The target was a Prevotella protein containing a tRNA nuclease CdiA C-terminal domain.

Target sequence: MYLDSEKSDKFKASTPDGKIEKFAMDVKTIGKTGKYIIKSTLEKASRQGARTVVLMQGTKKMTRQYVERQISLFQQKSPKRARDKMEYVIVVGASGNVHRHKLK

Starting nanobody (VHH), numbered sequentially along the chain: QVQLQESGGGLVQAGGSLRLSCTVSGRTDGIFTMGWFRQAAGKGREFVAAMLVEFGVTYHTDSVKGRFTISKDSAKNTMYLQMNSLKPEDTAVYYCAHSSRFGNLVNEGRYGNWGQGTQVTVSS

Structure prediction before any mutation:
Amino acid sequence: MYLDSEKSDKFKASTPDGKIEKFAMDVKTIGKTGKYIIKSTLEKASRQGARTVVLMQGTKKMTRQYVERQISLFQQKSPKRARDKMEYVIVVGASGNVHRHKLK
Amino acid sequence: QVQLQESGGGLVQAGGSLRLSCTVSGRTDGIFTMGWFRQAAGKGREFVAAMLVEFGVTYHTDSVKGRFTISKDSAKNTMYLQMNSLKPEDTAVYYCAHSSRFGNLVNEGRYGNWGQGTQVTVSS
């Protein structure tokens, strides 16, 4: 599995003036695990304005349990300004499994 | 209701290229997955590639990695499958599919809407 640098634009949403709205997101491949790797990734993405983060599994050590613990840590211990902005974390497993975590 | 129409299939010599299109109509807002599957004669339908369309994230089965590329044109509500370096074993009916929910990208049972299919035939 590999990341494509496809455009980040969404399907068009109409506005009164007809302009296209873009949505902030970030895509990261997680190649190692540690006590705070995903939590820190989410905090950094939030500082850069992302409201959705897509995490690609880059190691077998990135288990569902590990991801869930990291999201929990983010929701419980990260700065409020980071937590309040993040809406979704989407995890794409190497086998094609996709899980969406709604944070808000 | 989402409706899908494939086009671009045909006969091509081994080593050649084709570009398949899947035009999407109906409700396409929100987060959804589009996929390409194929079915060779006498075989089950198998996964080729998929995209989390809102995010531009793509996933390809290993046998087509590096040769096939899934992409989109959001202005035209069209998904593409660019197929390069075609081999006789790529011969199949190719289907595009849509799911309004996440799940396993390679599991055809997770896709609720399907096109009619387009034949791709690769001669040696």

Nothing was tested at the bench, and every structure and effect on binding described here is a computed prediction.

The first substitution, E54A in the binder's CDR2, strengthened predicted binding. The glutamate had made no steady contact with the target, whereas the alanine rested against target A13. The pose shifted, with binder Y59 gaining a hydrogen bond to the backbone of target G96 and binder N104 settling against the same glycine. Replacing an unpartnered charge with a methyl group may have allowed a closer fit. This variant became the baseline.

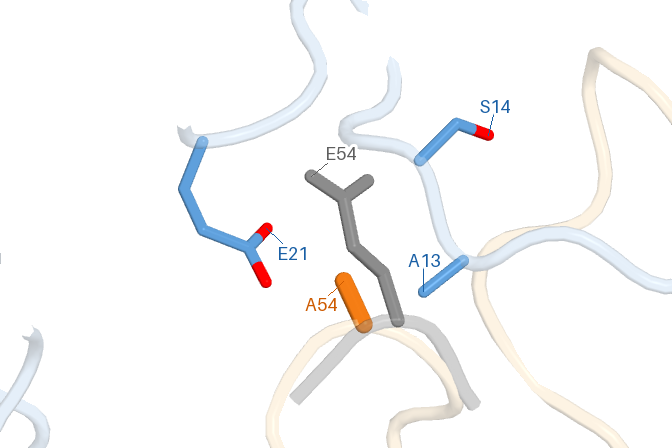
E54A near target A13, S14 and E21, with the old binder laid onto the new pose, the old side chain in gray, the new one in orange and target residues in blue. Dashes in these pictures mark polar contacts in a single prediction; the text counts only contacts that most of the models share.

With L105M in CDR3, the binder was expected to bind better still. Both residues made a backbone hydrogen bond to target G96 and lay against G96 and V98. Elsewhere, binder F32 gained contact with target T15, while binder Y59 lost its bond to G96. The unbranched, flexible methionine may have fitted this surface more easily, although its unchanged partners left the reason uncertain. M105 was kept.

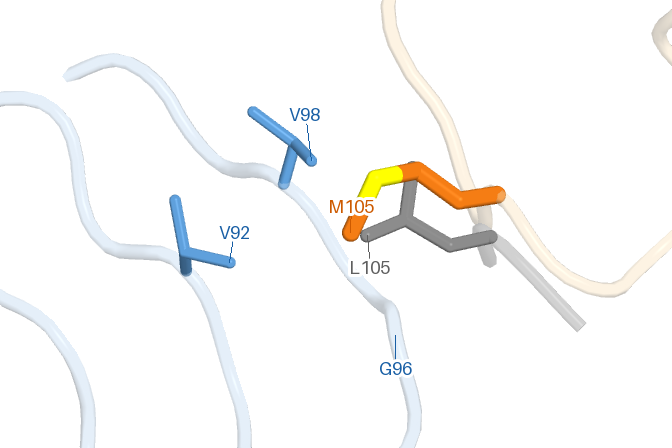
L105M beside target V92, G96 and V98.

The paired CDR1 substitutions I31V and F32W greatly hurt predicted binding. I31 had touched target K10 and F11, but the shorter valine found no steady partner. F32 had lain against target T15, P16 and V98; tryptophan instead met S14, T15 and I20 and hydrogen-bonded to the S14 backbone. The pose moved, separating binder F55 from target I20 and binder N104 from target G96. Neither substitution could be blamed individually, and both were dropped.

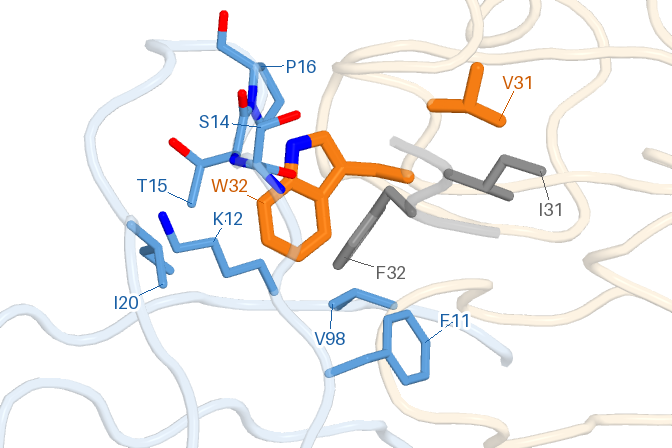
I31V and F32W with target F11, K12, S14, T15, P16, I20 and V98.

For F102Y in CDR3, the computed consequence was a gain in binding. Phenylalanine had contacted target P16, V98 and R100. Tyrosine kept P16 and R100, gave up V98, and reached D17, with which it formed a hydrogen bond. A hydroxyl on the ring probably suited a site where nonpolar surface bordered a carboxylate. Y102 joined the baseline.

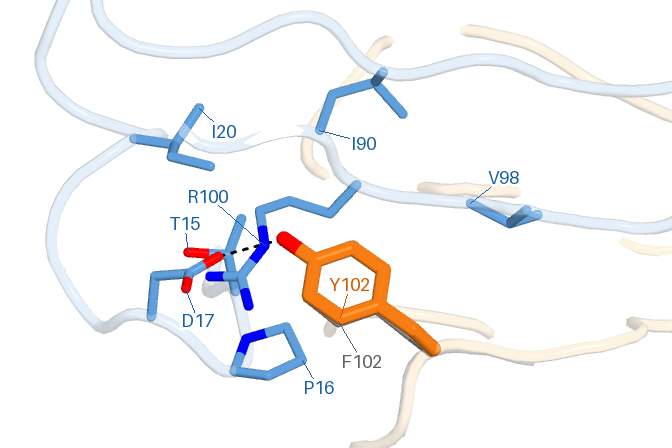
F102Y among target T15, P16, D17, I20, I90, V98 and R100.

After T28D in CDR1, modelled binding deteriorated sharply. Threonine had leaned on target K10, which the aspartate only grazed despite its complementary charge. Nearby, binder I31 lost its contact with target F11 and its backbone hydrogen bonds to K12 and S14. The loop appeared to have loosened in this variant, and the baseline kept T28.

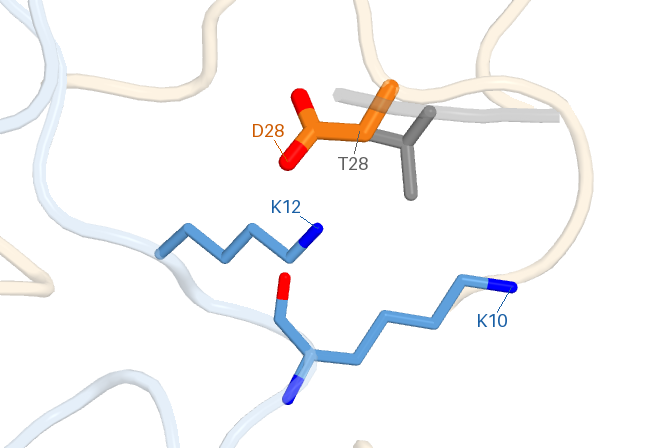
T28D near target K10 and K12.

Relative to the baseline, Y59Q in CDR2 made a far poorer predicted binder. The tyrosine had covered the target's A94, S95 and G96 and hydrogen-bonded to the backbone at A94 and G96. With glutamine, the complex could not be modelled reliably, so no new contacts could be assigned. Glutamine can form hydrogen bonds, but it probably could not replace a broad, rigid ring lying against this turn. Y59 stayed.

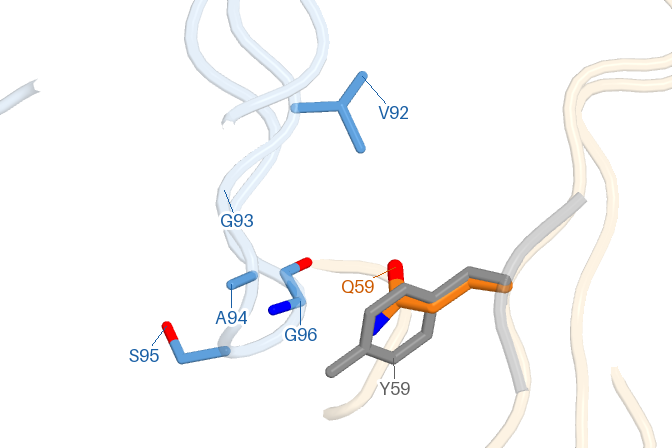
Y59Q laid onto the earlier design's pose, beside target V92, G93, A94, S95 and G96.

Combining T28D with N107D in CDR3 strengthened predicted binding. D28 gave up the threonine's contact with target K10 and merely brushed K12, while position 107 had no steady partner before or after. Binder F32 gained target V98 and lost S14, and binder I31 lost its backbone bond to target K12. Since T28D alone had fared badly on the same baseline, N107D evidently made the difference in this pairing, though the contacts did not show how. Both substitutions were carried forward.

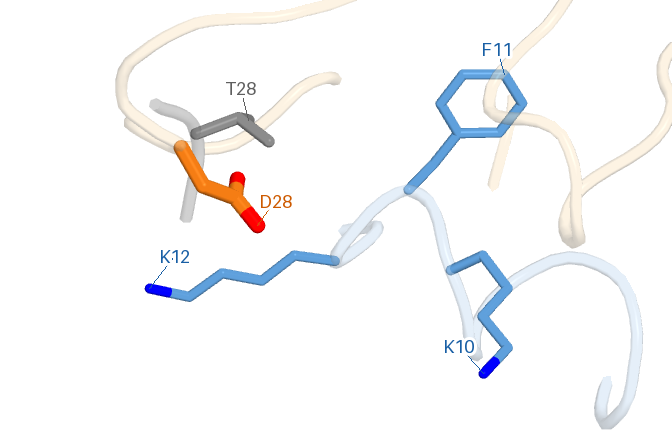
T28D, as modelled in the double variant, near target K10, F11 and K12.

With the reversion M105L in place, the binder was expected to bind much worse. Leucine again kept the backbone bond to target G96 and the contacts with G96 and V98. New contacts arose between binder M34 and target F11, binder V57 and target V27, and binder Y102 and target V98. However, Y102 lost its hydrogen bond to target D17, binder F32 left target V98, and binder Y59 left target S95. Methionine, favored in both directions of the exchange, perhaps helped its neighbors to seat properly, and it was retained.

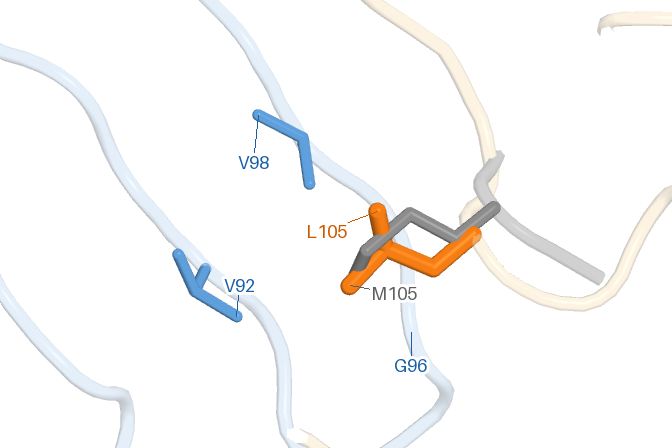
M105L beside target V92, G96 and V98.

R110Y, also in CDR3, helped predicted binding. Neither arginine nor tyrosine touched the target steadily, and the one gain was a contact between binder V57 and target V27. Removing a positive charge may have eased the approach to a lysine-rich target, or the ring may have supported the loop, but the contacts established neither explanation. Y110 entered the baseline.

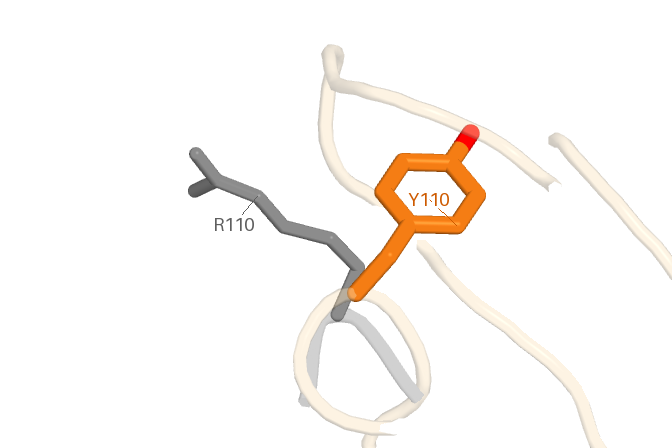
R110Y, with no target residue close enough to be drawn.

For F32V in CDR1, the computed result was a large loss of binding. The phenyl ring had spanned target T15, P16 and V98, and valine held none of them steadily. Binder F55 also lost target T15 and V27, and binder S74 lost target F11. Hydrophobic character alone was apparently insufficient without the reach of the ring. F32 was kept.

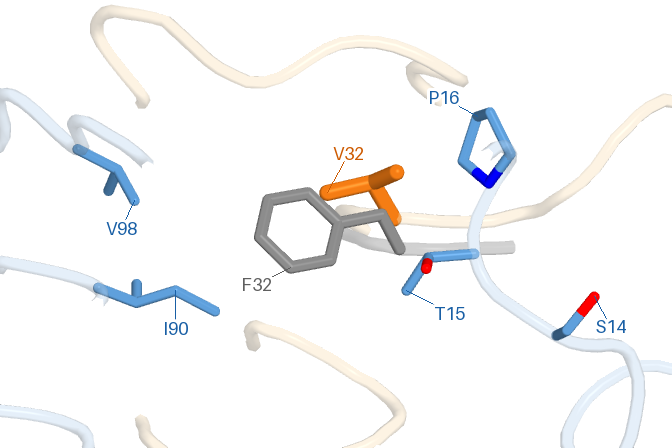
F32V with target S14, T15, P16, I90 and V98.

On the reversion Y102F, modelled binding fell far below the baseline. Phenylalanine preserved the tyrosine's contacts with target P16, I90 and R100 and added V98 and H99, but it lost D17 and the hydrogen bond to it. Because the two side chains differ only by a hydroxyl, this pointed to the polar link as worth more than the extra packing. Y102 remained.

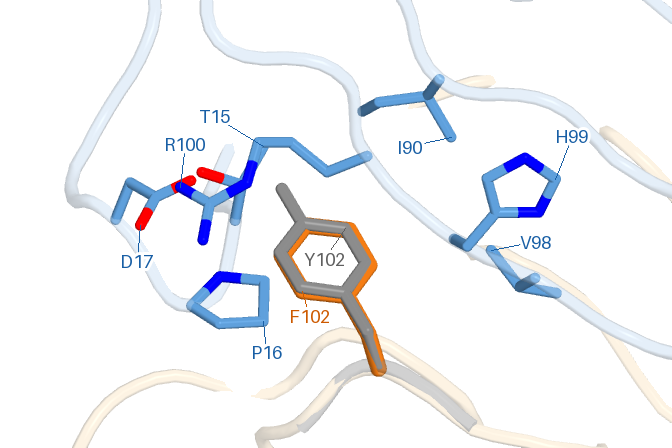
Y102F among target T15, P16, D17, I90, V98, H99 and R100.

Relative to the same baseline, Y102I also made a much poorer predicted binder. Isoleucine touched target P16, V98, H99 and R100 but missed I90 and D17. The losses spread to all three loops, as binder F32, L52 and N104 parted from target T15, V98 and G96, respectively. Like phenylalanine, isoleucine had no side-chain donor to offer D17, and it lacked the flat ring as well. It was not adopted.

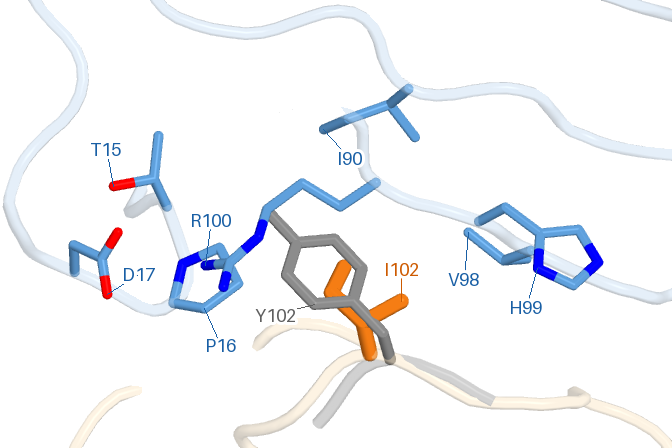
Y102I among target T15, P16, D17, I90, V98, H99 and R100.

The substitution F32Y weakened predicted binding severely. Tyrosine still met target T15 and P16 but no longer reached V98, and the pose shifted. Binder V24 and G26 lost their hold on target K10, and binder A54 left target A13. The hydroxyl that had helped at position 102 found no hydrogen-bond partner here and may have crowded a largely nonpolar site. The baseline kept F32.

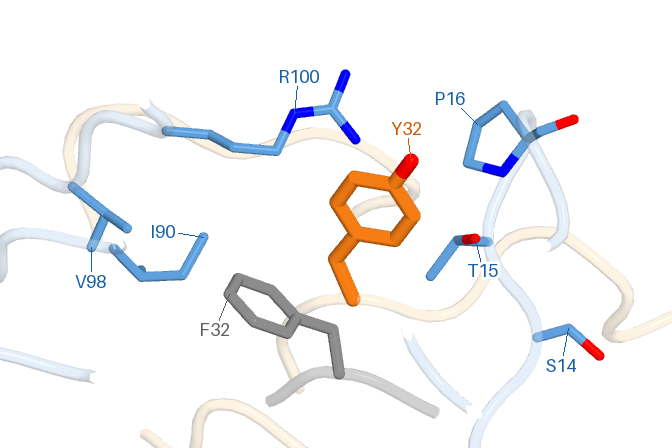
F32Y with target S14, T15, P16, I90, V98 and R100.

With F32K in CDR1 and F55N in CDR2 together, the binder was expected to bind far worse, and no trustworthy pose emerged. F32 had covered target T15, P16 and V98. F55 had nestled among target T15, I20, M25, V27, T52, V54 and I90, a mostly hydrophobic patch built largely from strands. A charged amine and a small amide were presumably poor replacements for rings on such surfaces, although their separate effects could not be distinguished. Both phenylalanines stayed.

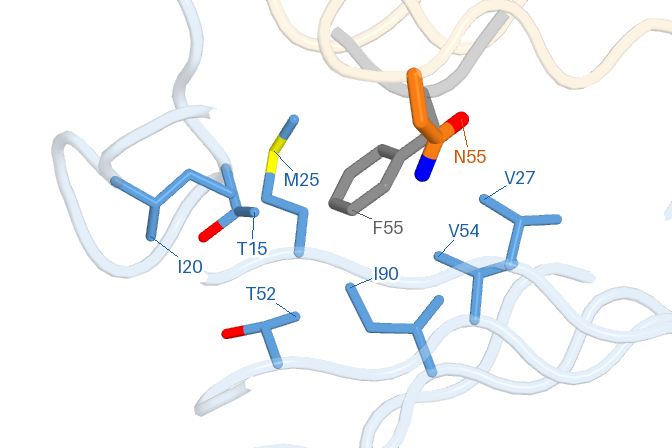
F55N laid onto the earlier design's pose, among target T15, I20, M25, V27, T52, V54 and I90.

I31K in CDR1 hurt predicted binding badly. In this baseline the isoleucine only skimmed target K10 and S14, and lysine made no lasting contact. The pose changed, costing binder V24 its contacts with target K10 and F11 and binder G26 its hydrogen bond to K10. Isoleucine may have helped to shape the loop, and a positive charge may have been unwelcome near the target's lysines. I31 was retained.

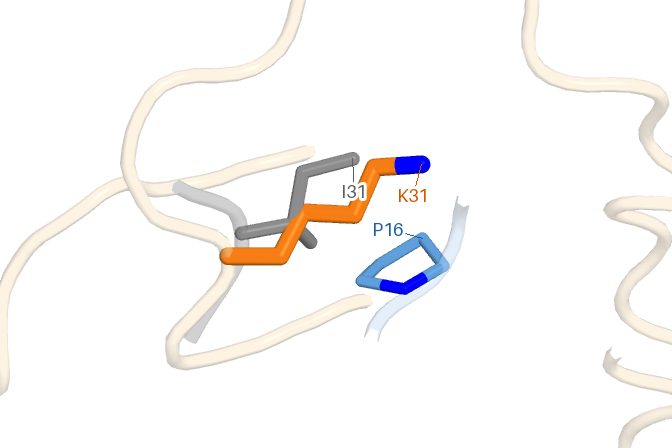
I31K near target P16, with the old binder laid onto the new pose.

For G26F in CDR1, the computed consequence was a large drop in binding. The glycine backbone had hydrogen-bonded to target K10, whereas phenylalanine had no steady partner. In the shifted pose, binder F47 touched target M1, and binder G56 and T58 formed backbone bonds with target E6 and D4. These did not make up for losses that included binder V24 leaving target K10 and F11, and binder F55 leaving target V27. The loop probably needed glycine's small size or backbone freedom, and G26 was kept.

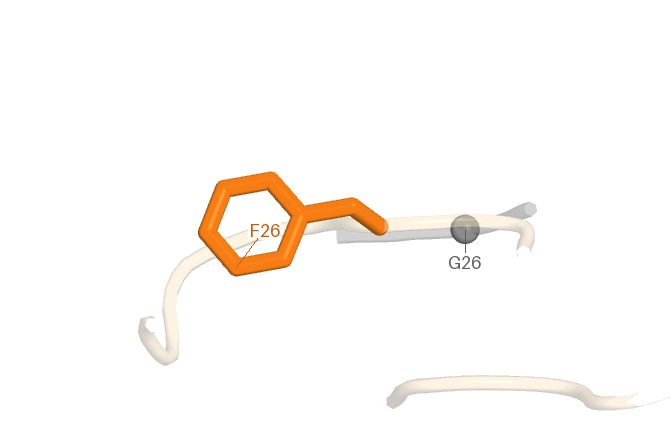
G26F, with the old binder laid onto the new pose and no target residue close enough to be drawn.

The best design overall carried T28D, E54A, F102Y, L105M, N107D and R110Y. It was predicted to bind far better than the starting nanobody, through a confidently modelled interface.

Final sequence: QVQLQESGGGLVQAGGSLRLSCTVSGRDDGIFTMGWFRQAAGKGREFVAAMLVAFGVTYHTDSVKGRFTISKDSAKNTMYLQMNSLKPEDTAVYYCAHSSRYGNMVDEGYYGNWGQGTQVTVSS

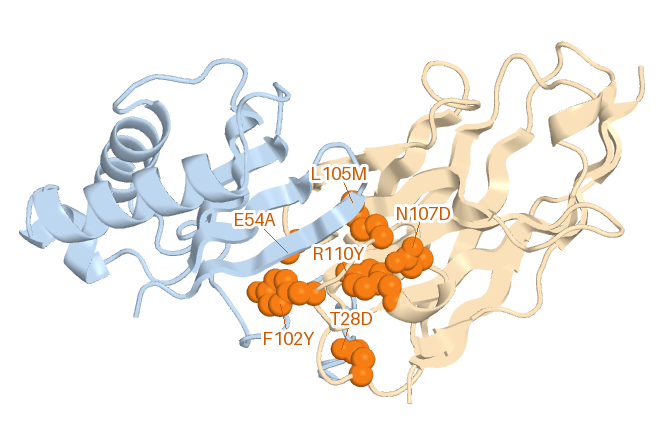
The whole final complex, with the target in pale blue, the binder in pale orange and the side chains that differ from the start as orange spheres.

Taken together, the predictions favored an interface carried by four aromatic binder residues. F32 spanned target T15, P16 and V98, and Y59 lay along the target's A94 to G96 turn. Y102 combined packing with a hydrogen bond to target D17. F55 filled the hydrophobic patch around target M25, V27 and I90, although it was never changed alone. Around these, the models preferred a small alanine at binder position 54 and a flexible methionine at 105, with the backbones of binder G103 and M105 bonded to target V98 and G96.

Target K10 and F11 provided a further anchor, engaging binder G26 and framework residues including V24 and N77. Binder D28 formed a salt bridge to K10 in the final model, but had been favored only together with D107; both D107 and Y110 seemed to act indirectly. The predictions argued against shrinking or enlarging F32, removing the ring at 59 or the hydroxyl at 102, returning to leucine at 105, and placing lysine at 31 or a bulky ring at 26.